# Design review: a nanobody against a Blautia barstar domain protein

The target was a barstar (barnase inhibitor) domain-containing protein from Blautia.

Target sequence, possibly a single domain: MQEVYVNGEEFDKAEDVWEYLKEELGLEAGDVGGLYDALTELSDDTKITIDMSQVADDDLLDAMEHMVEVMEEAAGESDYLEVVCIE

Starting nanobody, numbered sequentially rather than by an antibody scheme: QVQLVESGGGVVQPGRSLRLSCAASGSSVRIHVMGWYRQAPGKQRELVASIRSVRSATNYADSVKGRFTISRDNSKNTMYLQMNSLKPEDTAVYYCYAKGSSPGQDIFAPPDDYWGQGTQVTVSS

This is the structural model for those sequences.
Amino acid sequence: MQEVYVNGEEFDKAEDVWEYLKEELGLEAGDVGGLYDALTELSDDTKITIDMSQVADDDLLDAMEHMVEVMEEAAGESDYLEVVCIE
Amino acid sequence: QVQLVESGGGVVQPGRSLRLSCAASGSSVRIHVMGWYRQAPGKQRELVASIRSVRSATNYADSVKGRFTISRDNSKNTMYLQMNSLKPEDTAVYYCYAKGSSPGQDIFAPPDDYWGQGTQVTVSS
């Protein structure tokens, strides 16, 4: 089982969060698929926790809320994915 | 995609109260922030109050702090502005505002802004 914890406080912008997710999930550098596609293609049990509780920046909050929506949709289509959101 | 419908405006005497409502409807857009802006004749539109879905964090203009309260009913996707101790300076058209993202939107694109048509609030003797 893969467990990924995303502490939003550690990031400045959404692109950095996406790069972190790719690295932690072991996605290839050349994977140009979107977040949804990458998550629905996972074959190992995976839990992603998105912690927004300490994020003050409105732009980053907007982006992370949008990412959570995409992740929740992917989790609805995948037996391997669980997404937890901390606000 | 999001339709914002305001209600509750009217004409009231100074010192009285009004409650504005804004119902958000539409499919597939996640609303990040809702709020109220107002515009008096000859003035720029200004933020009155906002509430973010994350933590229900509120923000108020200095001119309304302590008199106005913004709230949200999550079950109805409806936002309210309780306006107490109204003053003539509060006379304006009040606009419901929302900011949100659709599922197909690029995750790096800024969210979309949505505006209601406005409701008149007049505070007069």

Every structure and outcome here was predicted from a modelled interface, and none was measured.

## Round 1: D113E

Binder D113, in CDR3, had no lasting contact with the target. Lengthening it to glutamate ranked better, and this variant became the reference, the design on which further edits were made. E113 made no lasting contact either, and binder S53 lost its hydrogen bond to target E65, so the contacts did not explain the gain.

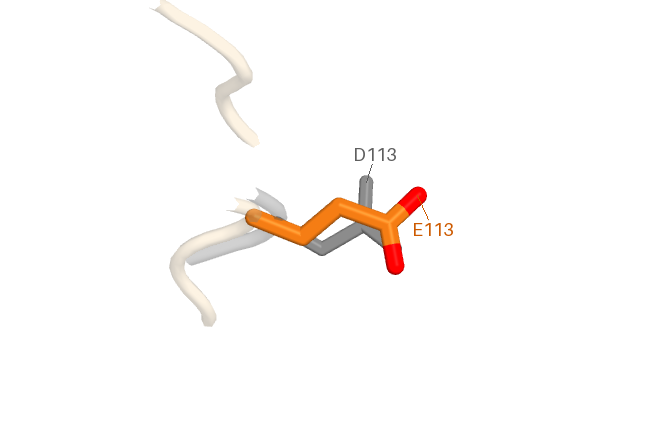
D113E is shown with the old side chain gray and the new one orange; target residues, blue in other close-ups, are too distant to appear. The close-ups each come from a single predicted structure, whose polar contacts are dashed; only those that persist from model to model count as bonds in the text.

## Round 2: H32R

In CDR1, H32 lay against target D62, E65 and H66. Arginine here was strongly disfavored by the calculation. R32 formed a salt bridge with target E69, and binder S53 regained its bond, but R32 left target D62 and binder R52 lost its hydrogen bond to the target D58 backbone. The longer side chain may have fitted poorly despite its complementary charge.

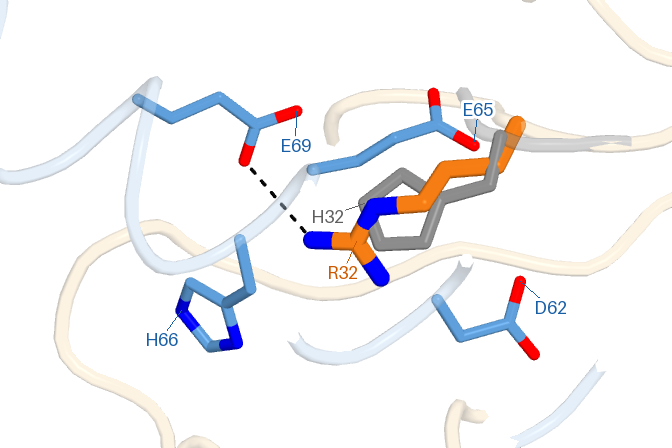
H32R is shown with target D62, E65, H66 and E69.

## Round 3: K99H+I107H

Histidine replaced both K99, which formed a salt bridge with target D62, and I107, which touched target H66 and M67. The modelled interface deteriorated sharply. H99 held target D62 through a hydrogen bond instead, while H107 reached target W18 and L35. Binder S102 and Q105 lost contacts with target H66. Losing the charge pair or placing a polar ring among hydrophobic residues could each have been responsible.

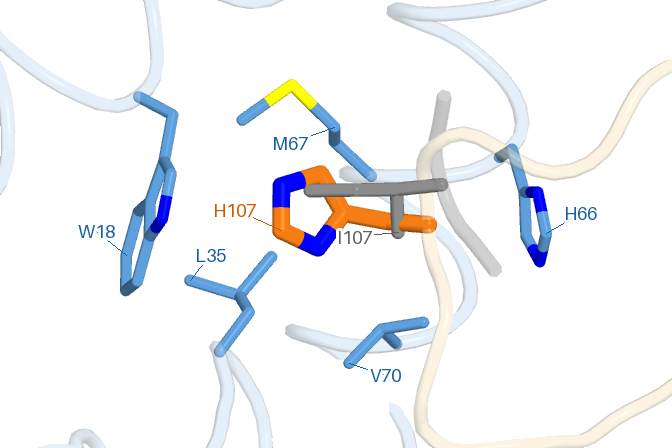
I107H is shown with target W18, L35, H66, M67 and V70.

## Round 4: V33T+P111Q

V33 in CDR1 had no consistent target partner, while P111 in CDR3 rested on target D62. The pair of edits ranked far worse. T33 stayed off the interface and Q111 added a hydrogen bond to the target D62 backbone, but binder H32 lost D62 and binder R52 lost its bond to the target D58 backbone. Removing proline may have loosened the loop, although V33T could also have contributed.

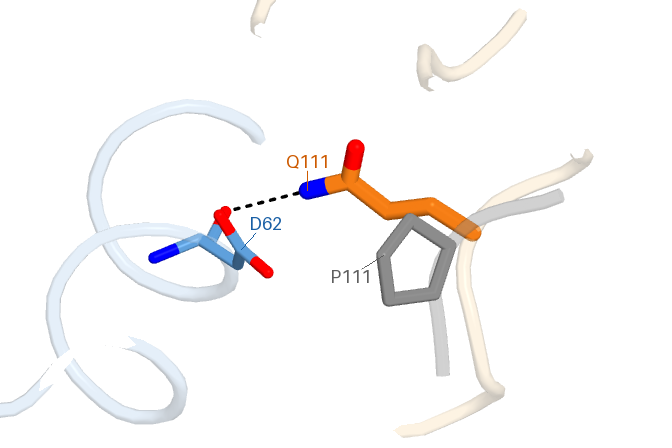
P111Q is shown beside target D62.

## Round 5: D106H+F108L

Within CDR3, D106 only grazed target H66, and F108 sat against target A14, E15 and W18. Together the edits were expected to help, and both entered the reference.

H106 bonded to target H66 through its own backbone, and L108 kept the phenylalanine's partners. Binder I107 gained target L35 and V70, while binder S102 and Q105 gave up contacts with H66. The loop may have settled so that the isoleucine lay more fully against hydrophobic surface, though this round did not separate the edits.

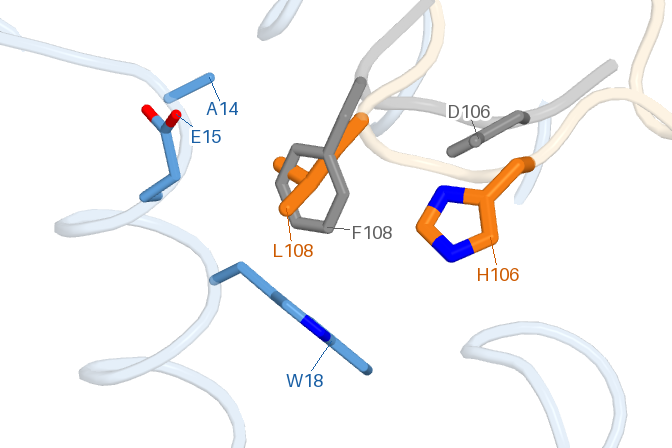
D106H+F108L is shown with target A14, E15 and W18.

## Round 6: H32Y+K99E

Binder H32 now hydrogen-bonded to target E69 as well as touching D62, E65 and H66, and binder K99 still paired with target D62. Editing both was predicted to be very harmful. The variant could not be placed reliably on the target. A likely contributor was the charge reversal at 99, which would set an acid against target D62.

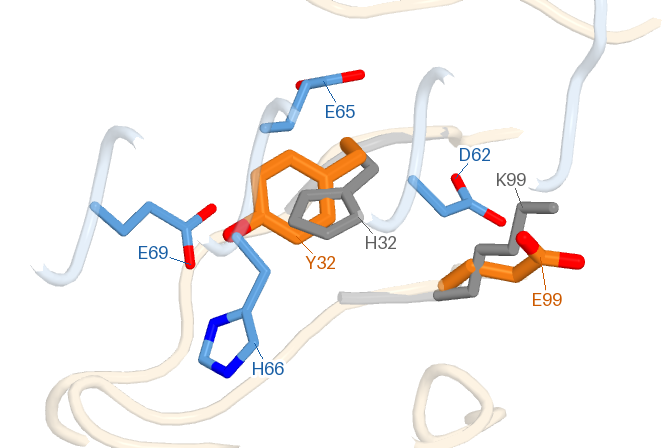
H32Y+K99E is overlaid on the reference pose near target D62, E65, H66 and E69.

## Round 7: H32K+R52K

Lysine replaced H32 and the CDR2 residue R52, which had formed salt bridges with target D58, D62 and E65, bonded to the D58 backbone and leaned on L61. The calculation heavily disfavored the pair and gave no dependable binding geometry. Lysine keeps arginine's charge but lacks its broad, flat group of hydrogen-bond donors, so it may have failed to span these acids. The share due to H32K was unknown.

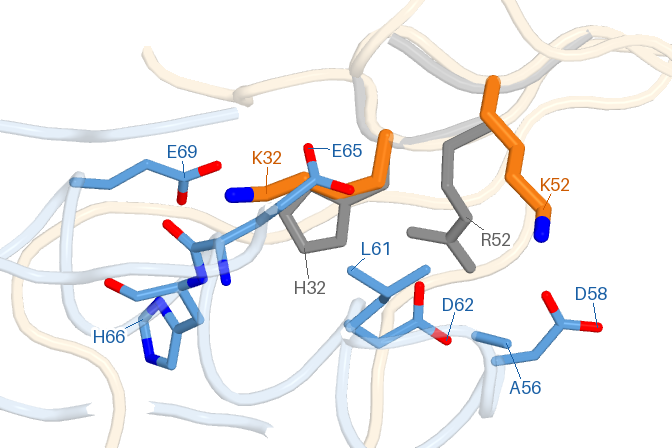
H32K+R52K is overlaid on the reference pose, with target residues including D58, D62, E65 and E69.

## Round 8: H32K+S101M

Binder H32 and the CDR3 residue S101 both touched target H66. With lysine and methionine in their places, the design ranked far below the reference. Its position on the target was uncertain, leaving no contacts to interpret. Long, flexible side chains may have been a poor match around target H66.

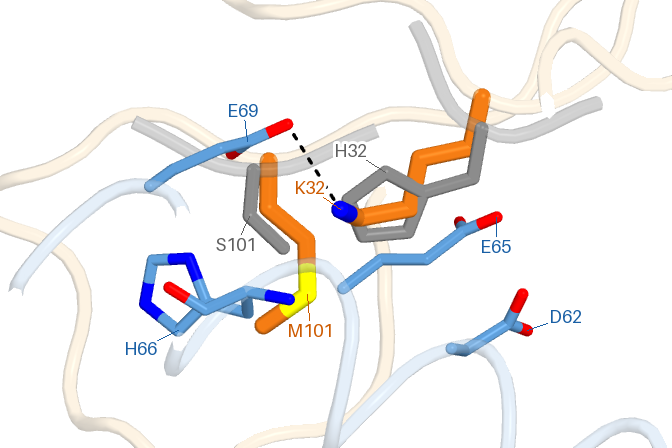
H32K+S101M is shown with target D62, E65, H66 and E69.

## Round 9: S102R+I107N

Binder S102 lightly brushed target H66 and E69, whereas I107 nestled against target W18, L35, H66, M67 and V70. These edits were expected to hurt considerably. R102 found no stable partner, N107 kept only a faint contact with H66, and binder H32, V54 and P103 lost some packing. New hydrogen bonds from binder S101 and G104 to target E69 and E73 apparently could not replace the lost hydrophobic contact.

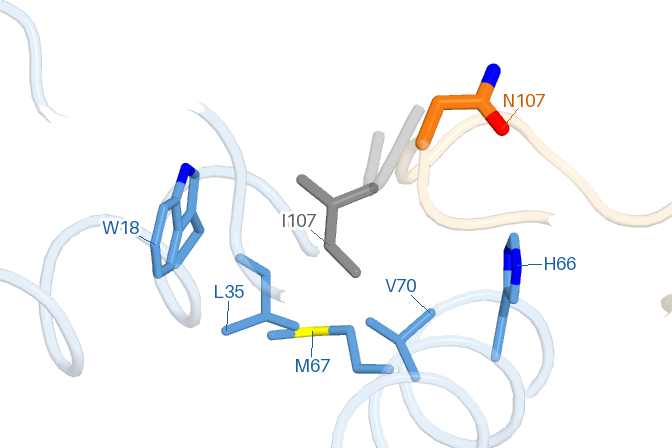
I107N is shown with target W18, L35, H66, M67 and V70.

## Round 10: V54F+K99R

V54 in CDR2 fitted against target M52, E65 and E87, and K99 paired with target D62. Enlarging both made the modelled interface deteriorate greatly. The binder shifted, leaving F54 just skimming target E72 and R99 scarcely reaching D62. Binder R55 lost its hydrogen bonds to the target backbone at M52 and E87. Either larger side chain could have forced the move.

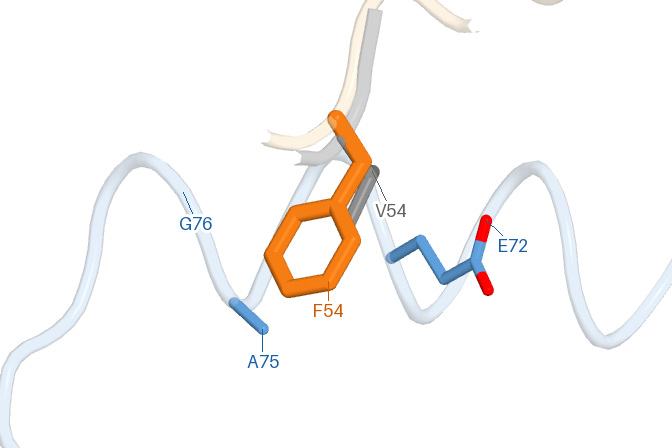
V54F is shown with the old binder overlaid on the new pose, near target E72, A75 and G76.

## Round 11: R30E+P111K

R30 in CDR1 lay along target E69 and formed a salt bridge with E72, while P111 touched target D62. The combination was strongly disfavored, and no trustworthy pose emerged. Glutamate at 30 would probably be repelled by the target's acids, and losing proline may have added a separate cost.

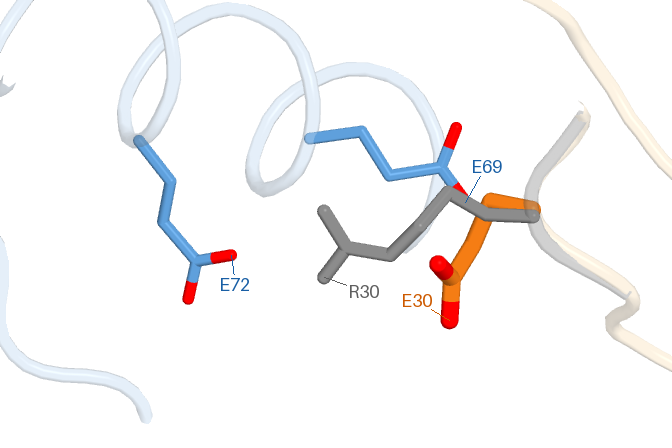
R30E is overlaid on the reference pose beside target E69 and E72.

## Round 12: R52Y+S101R

Binder R52 engaged target D58, L61, D62 and E65, and S101 met target H66. Changing them to tyrosine and arginine was predicted to do substantial harm. The model did not settle on a clear arrangement. Neutral tyrosine could not supply the salt bridges, and a new arginine in CDR3 seemingly offered no substitute.

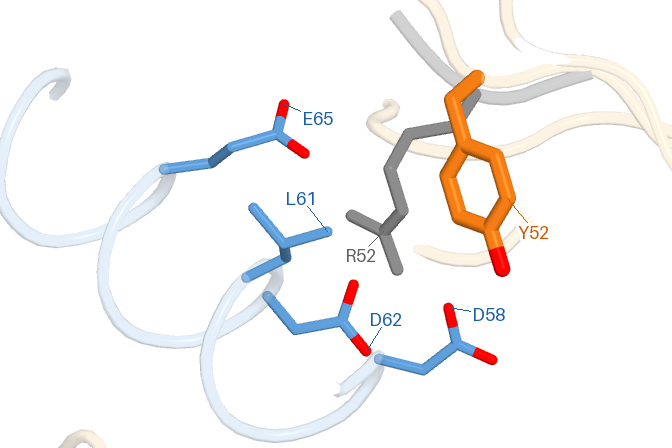
R52Y is overlaid on the reference pose with target D58, L61, D62 and E65.

## Round 13: H32Y

Tyrosine alone replaced H32, the binder's contact with target D62, E65, H66 and E69. The variant ranked worse. Y32 nevertheless kept all those partners and added hydrogen bonds to H66, while binder S53 and P103 gained contacts with target E65 and E69, respectively. The contacts did not account for the decline, a reminder that a busier interface need not rank higher.

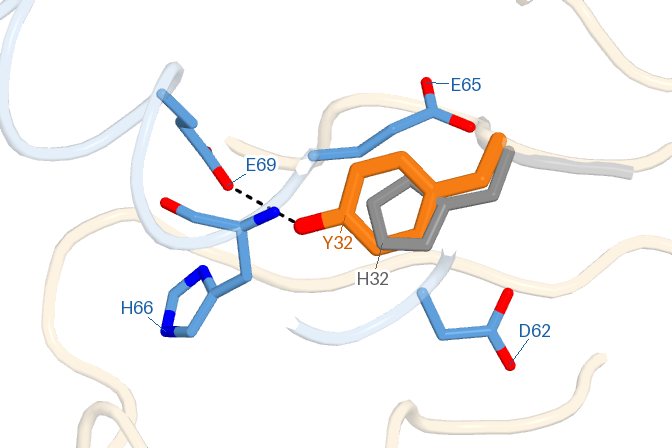
H32Y is shown with target D62, E65, H66 and E69.

## Round 14: H32Y+L108F

The same edit at 32 was joined by a return to phenylalanine at L108, which touched target A14, E15 and W18. The modelled interface deteriorated severely, with no reliable placement. Because H32Y alone had cost less, leucine appeared preferable at 108, at least alongside Y32. Its smaller size may have helped CDR3 seat.

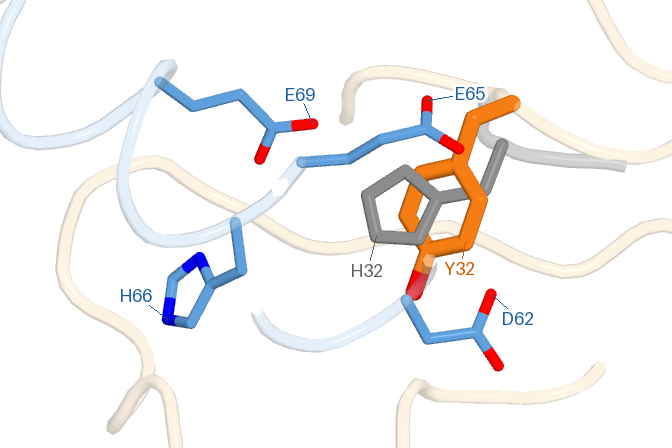
H32Y is overlaid on the reference pose near target D62, E65, H66 and E69.

## Round 15: R52N+S102Q

Amide side chains replaced R52, which bridged target D58, D62 and E65, and S102, at the fringe of target H66 and E69. This design ranked much worse, and its docking was uncertain. Short, neutral asparagine probably could not hold the acidic cluster, although R52 had never been edited alone.

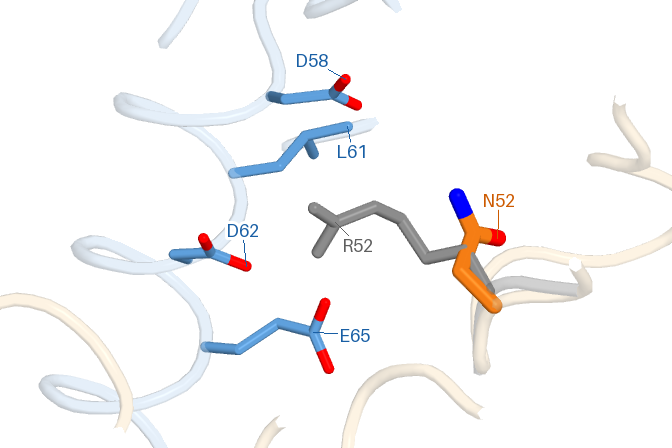
R52N is overlaid on the reference pose with target D58, L61, D62 and E65.

## Round 16: S101N+S102T

Binder S101 rested on target H66, and S102 made only glancing contact with H66 and E69. The calculation favored the pair of edits, and both were kept. N101 stayed against H66, T102 remained marginal, and binder R55 lost its hydrogen bond to the target S53 backbone. The contacts offered no clear reason for the gain, though a subtle effect on loop shape was possible.

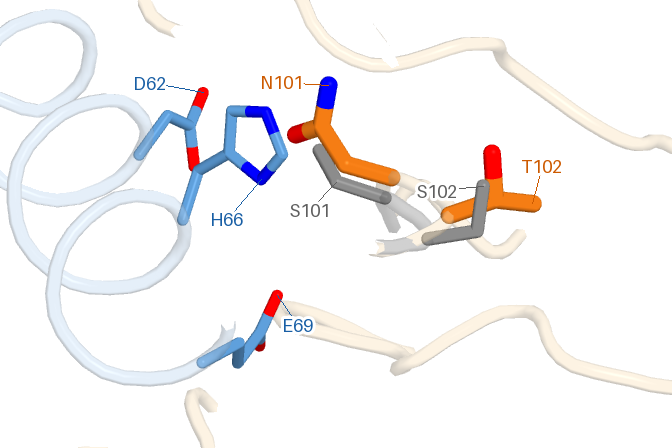
S101N+S102T is shown with target D62, H66 and E69.

## The resulting design and what the target wants

The best design came from round 16 and carried S101N+S102T+D106H+F108L+D113E, all in CDR3. It ranked far better than the start, with a confidently predicted interface.

Final sequence: QVQLVESGGGVVQPGRSLRLSCAASGSSVRIHVMGWYRQAPGKQRELVASIRSVRSATNYADSVKGRFTISRDNSKNTMYLQMNSLKPEDTAVYYCYAKGNTPGQHILAPPDEYWGQGTQVTVSS

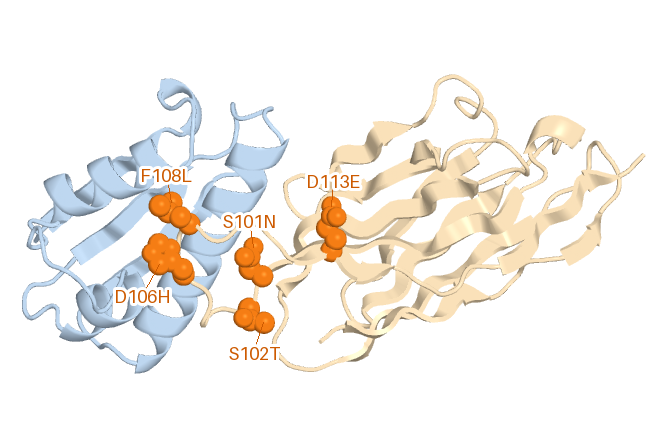
The final complex is shown with the target pale blue, the binder pale orange and the side chains that differ from the start as orange spheres.

The predictions favored a binder that met the target's acidic helical surface with well-placed positive charges: R52 at target D58, D62 and E65, K99 at target D58 and D62, and R30 at target E72 and E73. Histidine at binder position 32 outranked every variant that replaced it. In CDR2, the best design kept compact V54, with R55 bonding to the target's loop backbone.

In CDR3, the calculation favored aliphatic side chains, with I107 against target W18, L35, M67 and V70, and L108 against target A14, E15 and W18. Binder Q105 and H106 held target H66 through their backbones, alongside modest polar residues at 101 and 102 and proline at 111.

Disfavored designs had acids at binder positions 30 or 99, polar residues at 107, added bulk at 54, or replacements for R52, K99 or P111, even when charge was conserved. These warnings came from paired edits, so each was less certain than the preference for H32.